# Redesigning a nanobody against a PqqD family chaperone

The target is a PqqD family peptide modification chaperone from Acidobacteriota.

Target sequence: MTPDSIPQMTPGYRLHPIQDVVLIPEGVLELSGPSRDILLEVDGKRTVREIVHHLAAKYEGADENEMLDDVVALLGRLAERGVLQG

Starting nanobody, numbered sequentially along the chain: QVQLVESGGGLVQAGASLRLSCAASGSFNTLGALLMGWYRQAPGKQRELVAAIIILISVRNYADSVKGRFTISRDRAKNMVYLQMNSLKPEDTAVYYCNFIEYGGSYSSTSWGQGTQVTVSS

Predicted complex (target, then binder):
Amino acid sequence: MTPDSIPQMTPGYRLHPIQDVVLIPEGVLELSGPSRDILLEVDGKRTVREIVHHLAAKYEGADENEMLDDVVALLGRLAERGVLQG
Amino acid sequence: QVQLVESGGGLVQAGASLRLSCAASGSFNTLGALLMGWYRQAPGKQRELVAAIIILISVRNYADSVKGRFTISRDRAKNMVYLQMNSLKPEDTAVYYCNFIEYGGSYSSTSWGQGTQVTVSS
């Protein structure tokens, strides 16, 4: 996963509309707070950089470059679990 | 397993500055956001949160008693978190610890390090 990657949900995986979980073939994966908010922006169309630029406006005092590094790492861990493709 | 080690404390006069360092070894393999924080404990008092950064969204929070004087920062490449302490006061005297918790989760480190002593004389 890099800043220029275009992540998308793996087919069969979807974010629950209300609960703090991702629906996976084996059941559910708990994902809440900032991690859930980030996954909600994954659309298979925007780069990680574009997603982070959009999200940085939501958080007062956020360092966009610091966020970008952390979000790349998070999305990489989700891709390792098969939740994302990119 | 992540290990955290504090350093940079010392004995200083009121008004001086110190910079504390928190070295992390290992990798966090969590899907949740992390609150990385500096805590302090004076003799006979409870440990209190002094400054924190929420990883992923780069949000920083400070105790009212240190706002404007203390700054938390990090170097992700070196796995370091810092606390810059300016305009130090005798009431800042404490052992300072760094630790983390998973945002919204039940994980909190039960393995506090040795900490680093900060003593501010008047």

Every structure and binding outcome here comes from prediction, and nothing has been measured.

## 1. L31K and S58F

Q: Does the L31K/S58F variant enhance binding to the target?

A: No, predicted binding falls sharply, with no reliable pose. In the starting baseline, CDR1's Leu31 rests against target Leu29, Arg77, Leu78 and Arg81, while CDR2's Ser58 hydrogen-bonds to target Asp63 and Glu66. Lysine may be repelled by the arginines, and phenylalanine gives up serine's hydroxyl.

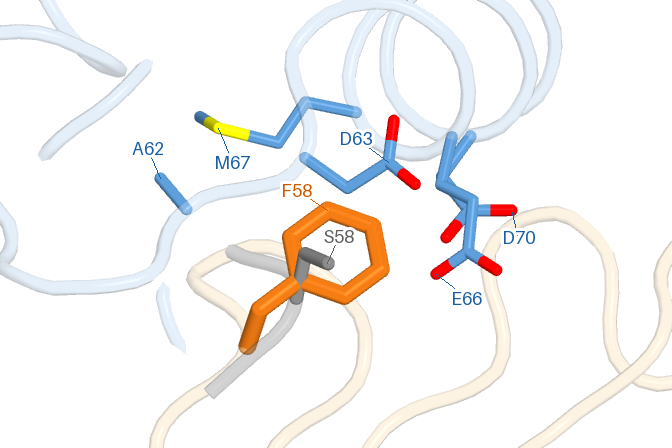
S58F (old side chain gray, new orange) near target Ala62, Asp63 and Glu66 (blue). Here and below, any dashes link polar atoms that lie close in one sampled model; the description keeps to bonds found in a majority of the models.

## 2. A33D

Q: If you tried A33D, what would you anticipate?

A: A predicted decline. Ala33 in CDR1 touches target Pro34. The aspartate version cannot be placed confidently, so the cause is unclear.

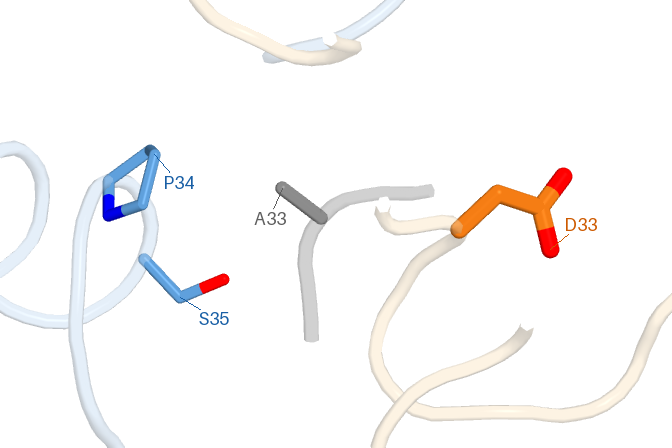
A33D overlaid on the baseline pose, with target Pro34 and Ser35.

## 3. T30W, L31F, I53V and I57T

Q: I'm curious: do T30W, L31F, I53V and I57T leave the target more firmly bound?

A: No, much less firmly in the model, and the pose is uncertain. CDR1 takes on aromatic rings at Leu31 and at Thr30, whose backbone bonds to target Arg77. CDR2 loses bulk at Ile53, which grazes target Glu66, and at Ile57, which meets target Pro34 and Tyr59. Crowding or lost packing could be responsible.

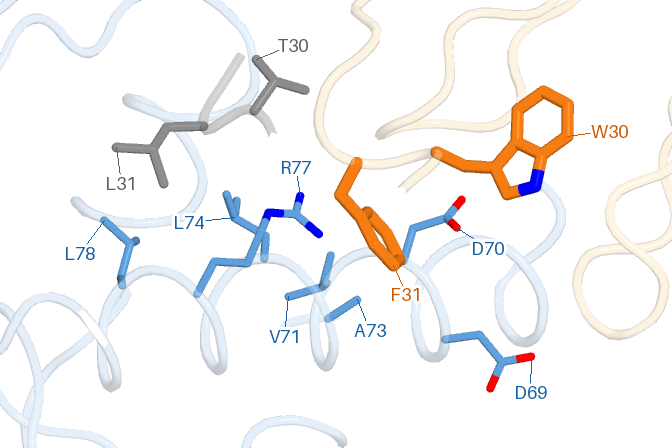
L31F and T30W overlaid on the baseline pose, with target Leu74, Arg77 and Leu78.

## 4. L31Y and V59Y

Q: I'm tempted to drop L31Y/V59Y. Would I miss a better binder?

A: No, predicted binding declines, and no dependable pose emerges. Tyrosine may fit poorly in Leu31's niche, or in CDR2 where Val59 leans on target Tyr59.

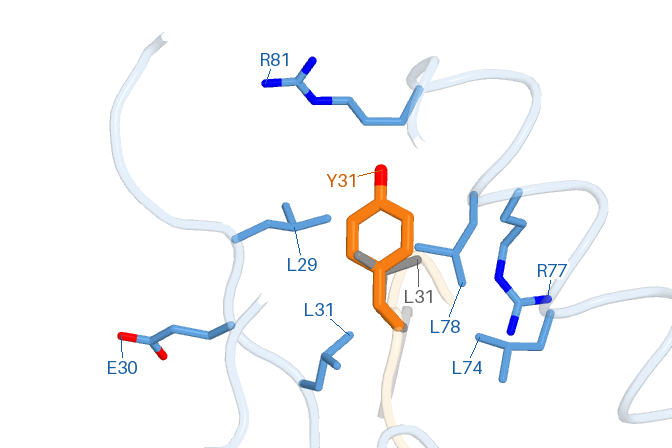
L31Y with target Leu29, Arg77, Leu78 and Arg81.

## 5. I54R

Q: Does I54R enhance binding?

A: No, it greatly reduces predicted binding. Ile54 in CDR2 has no lasting target contact and the variant has no trustworthy pose, so contacts cannot explain this.

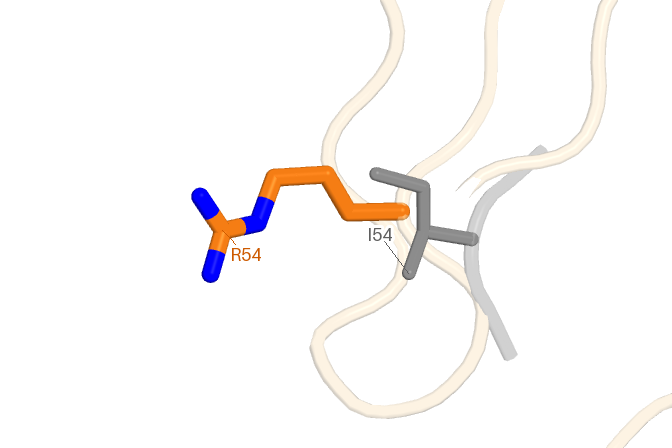
I54R, with no target residue near enough to draw.

## 6. G104L

Q: What would you anticipate from G104L?

A: A computed decline, with placement uncertain. Gly104 in CDR3 does not steadily touch the target. Leucine might restrict the loop in this background.

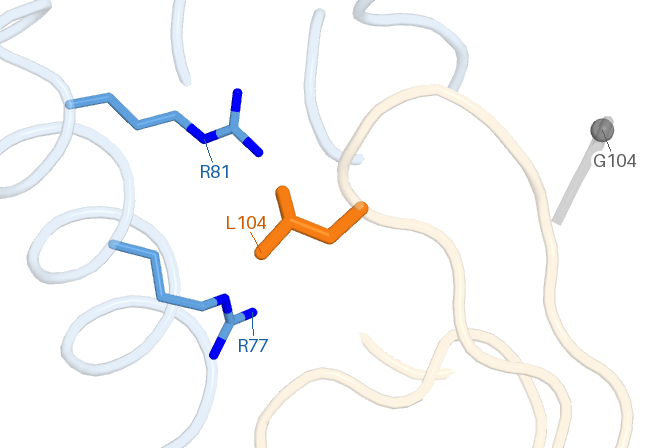
G104L overlaid on the baseline pose, with target Arg77 and Arg81.

## 7. L31M and I55W

Q: Do L31M and I55W leave the target more firmly bound?

A: No, predicted binding is far weaker and the pose unresolved. Methionine keeps binder position 31 hydrophobic but changes its shape. Tryptophan may be too large where CDR2's Ile55 meets target Asp70.

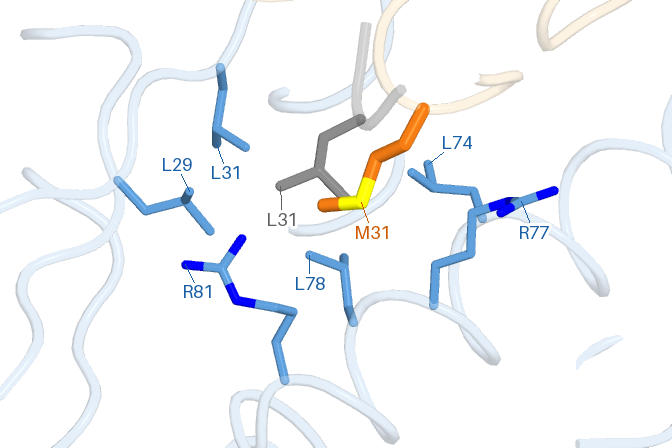
L31M with target Leu29, Leu31, Leu74 and Leu78.

## 8. L56F

Q: Would dropping L56F mean missing a better binder?

A: No, modelled binding falls steeply, without a convincing pose. Leu56 in CDR2 nestles among target Ser35, Ile38, Asp70 and Leu74. Phenylalanine is also hydrophobic, so size or shape is the likely problem.

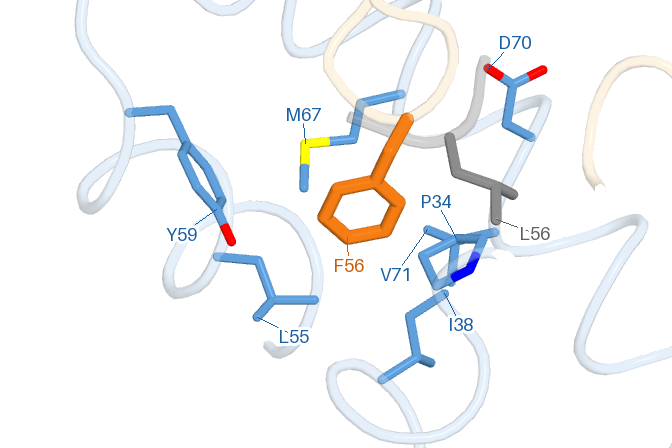
L56F with target Pro34, Ile38, Met67 and Asp70.

## 9. A33D, I54R, S58A and Y103K

Q: Does combining A33D, I54R, S58A and Y103K enhance binding?

A: Yes, predicted binding improves, and this becomes the baseline. Asp33 keeps target Pro34 and adds Ser32, and Arg54 reaches Pro34 too. Ala58 trades serine's hydrogen bonds for packing against target Glu66. In CDR3, Tyr103 lay against target Gly33 and Pro34, whereas Lys103 only brushes Ser32. Binder Leu31 gains a backbone-to-backbone hydrogen bond with target Ser32.

A33D and I54R each hurt the prediction alone. Perhaps removing the tyrosine lets the loops resettle around target Pro34, but no single substitution can take the credit.

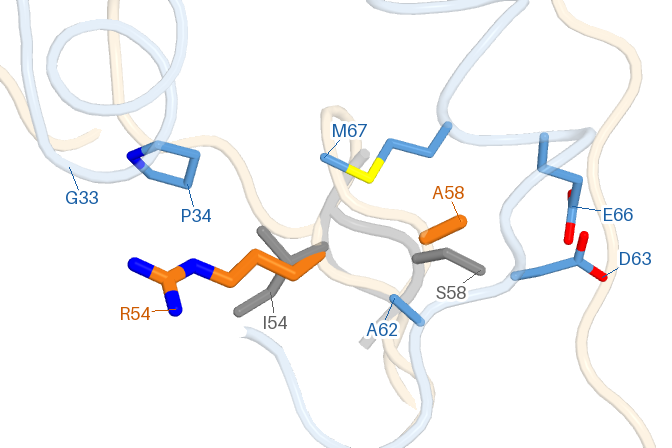
S58A and I54R with target Pro34, Asp63 and Glu66.

## 10. T30F and Y107H

Q: If you tried T30F with Y107H, what would you expect?

A: A predicted improvement, so both are carried forward. Thr30 touched and hydrogen-bonded to target Arg77, while Phe30 spreads across Leu74, Arg77 and Leu78, a largely greasy helix face that suits a ring. CDR3's Tyr107 only skimmed target Glu30, and His107 makes no steady contact. Phe30 is the likelier contributor, though it is not tested alone.

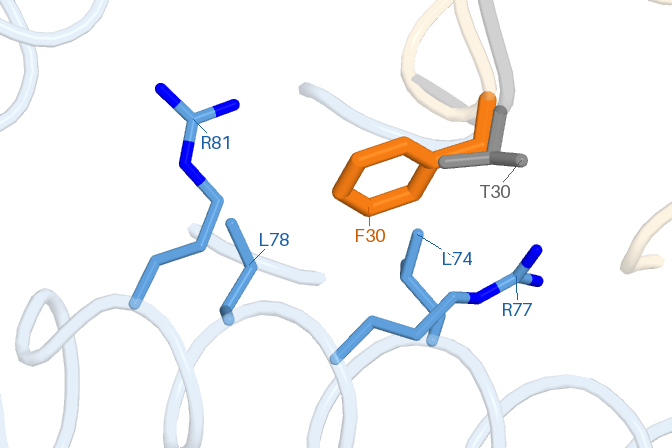
T30F with target Leu74, Arg77, Leu78 and Arg81.

## 11. A58D and G104D

Q: I wonder, do A58D and G104D tighten the hold on the target?

A: No, the predicted hold is far looser, with no credible pose. Ala58 sits against target Asp63 and Glu66, which would probably repel aspartate. The other new charge replaces Gly104, which just grazes target Ser32.

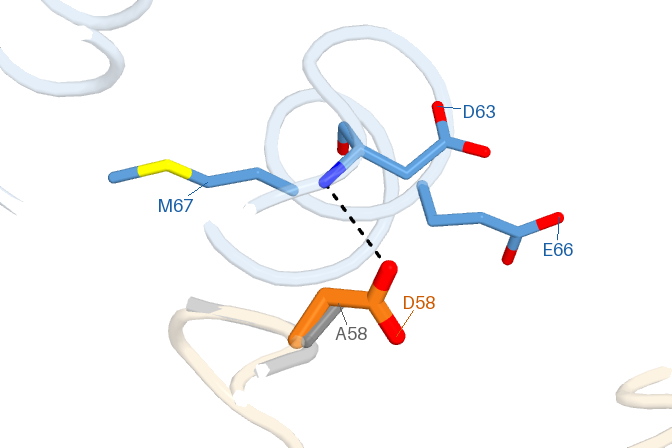
A58D with target Asp63, Glu66 and Met67.

## 12. L56H, A58K, R60K and G104L

Q: If I drop L56H/A58K/R60K/G104L, do I miss a better binder?

A: No, computed binding is much worse. Lys58 gains a salt bridge to target Asp70, CDR2's Lys60 preserves arginine's bridge to target Glu66, and Leu104 reaches target Glu30 and Leu31. But His56 keeps only Leu74 from leucine's target pocket, losing Pro34, Ser35, Ile38 and Asp70. That loss plausibly outweighs the gains.

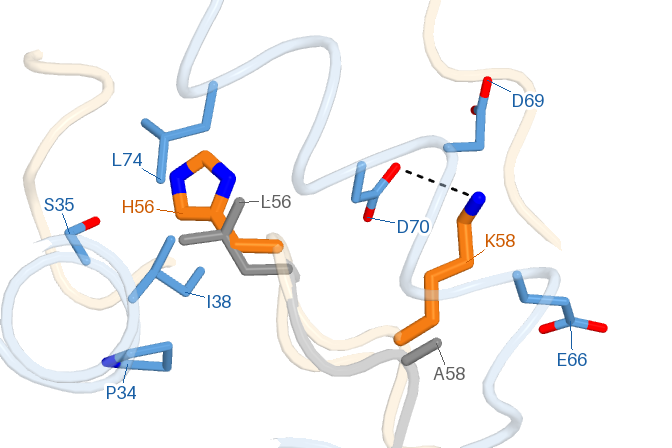
L56H and A58K with target Ile38, Glu66, Asp70 and Leu74.

## 13. I101T

Q: Does I101T enhance binding?

A: No, it reduces predicted binding. Neither residue at this CDR3 position steadily touches the target, yet CDR1 loses contacts with target Glu30, Gly33 and Leu74. Ile101 may support the neighboring loop.

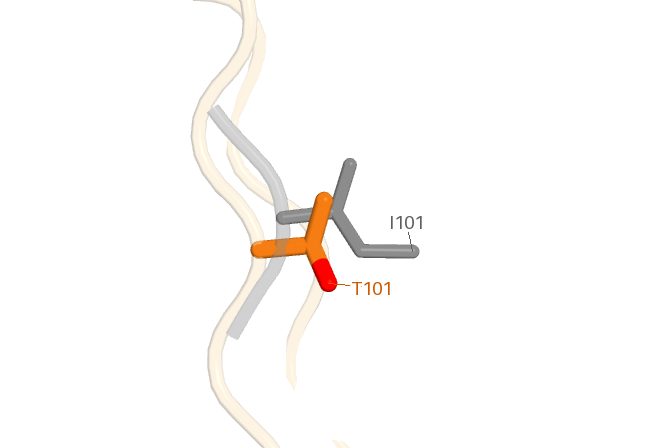
I101T, with no target residue near enough to draw.

## 14. G104L

Q: What would you anticipate from G104L on the current baseline?

A: A modelled improvement, and it joins the baseline. Where glycine merely brushed target Ser32, leucine lies against target Glu30 and Leu31, and binder Gly105 gains a backbone hydrogen bond to Ser32. Some contacts disappear, including Lys103's bond to Ser32.

This substitution hurt in variant 6, so the intervening changes presumably bring CDR3 within reach. Its gain here also points to the CDR2 substitutions as variant 12's problem.

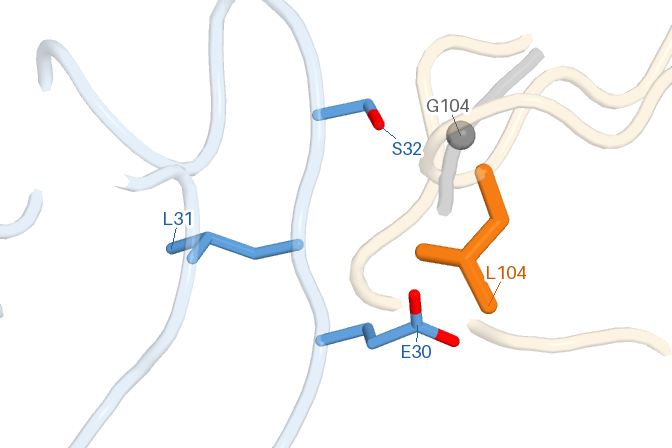
G104L with target Glu30, Leu31 and Ser32.

## 15. D33E, R54I, A58G and I101T

Q: Is the target bound more firmly with D33E, R54I, A58G and I101T?

A: No, far less firmly, as predicted by the model. Glu33 loses aspartate's contacts with target Gly33 and Pro34, Ile54 loses arginine's with Pro34, and Gly58 only skims the target Asp63 and Glu66 that alanine rested on. Thr101 still makes no steady contact. Binder Ile57 also leaves Pro34, suggesting that the grip around this proline matters.

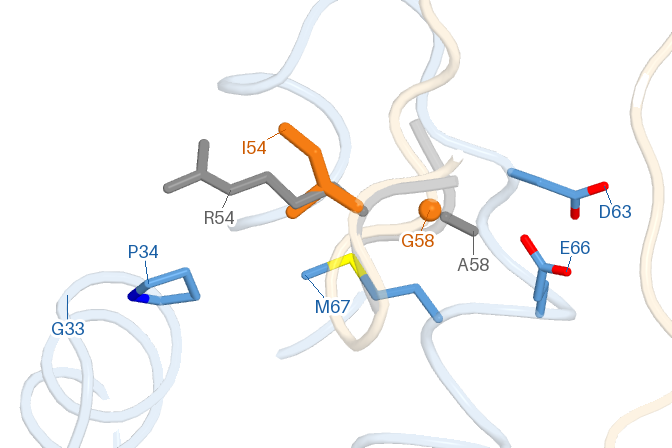
A58G and R54I with target Pro34, Asp63 and Glu66.

## 16. L56F, I57Q, A58Y and L104I

Q: Would skipping L56F/I57Q/A58Y/L104I cost me a better binder?

A: No, predicted binding drops heavily and the pose is unreliable. L56F already fared badly alone. Gln57 puts a polar group where isoleucine met target Pro34 and Tyr59, Tyr58 may crowd target Asp63 and Glu66, and Ile104 reshapes the contact with target Glu30 and Leu31. Their separate effects are unknown.

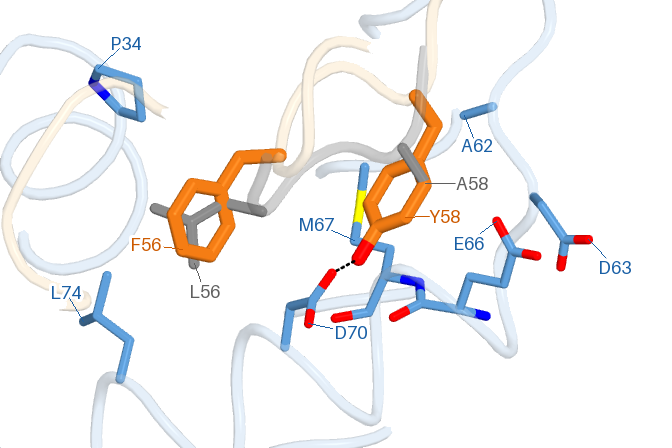
L56F and A58Y with target Pro34, Asp63, Glu66 and Asp70.

## What this target wants

Variant 14 is the best overall, carrying T30F, A33D, I54R, S58A, Y103K, G104L and Y107H. Its interface is modelled confidently, and its predicted binding is far better than the start's.

Final sequence: QVQLVESGGGLVQAGASLRLSCAASGSFNFLGDLLMGWYRQAPGKQRELVAAIRILIAVRNYADSVKGRFTISRDRAKNMVYLQMNSLKPEDTAVYYCNFIEKLGSHSSTSWGQGTQVTVSS

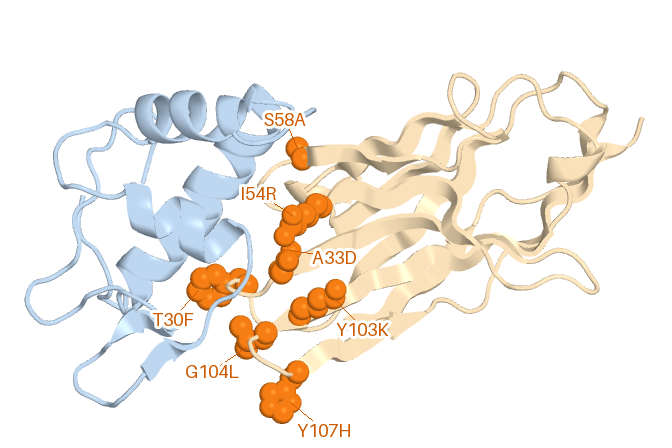
The final complex, target pale blue and binder pale orange, with changed side chains as orange spheres.

The predictions favor well-fitted hydrophobic side chains on the binder: Phe30 on the target's Leu74 to Arg81 helix face, Leu31 against target Leu31 and Leu78, Leu56 between target Ile38 and Leu74, and Leu104 on target Glu30 and Leu31. Binder Asp33, Arg54 and Ile57 surround target Pro34, while the backbones of binder Leu31 and Gly105 bond to target Ser32.

The target's acidic Glu66 and Asp70 pair with binder Arg60 and framework Arg74 and Arg76, with small, neutral Ala58 alongside.

The predictions argue against rings at binder position 56 and threonine at 101. Replacing Leu31, or putting bulk, charge or glycine at 58, also looks unfavorable, though these are tested only in combinations. Context matters too: Asp33, Arg54 and Leu104 each lower predicted binding alone in the starting nanobody, yet all belong to the best design.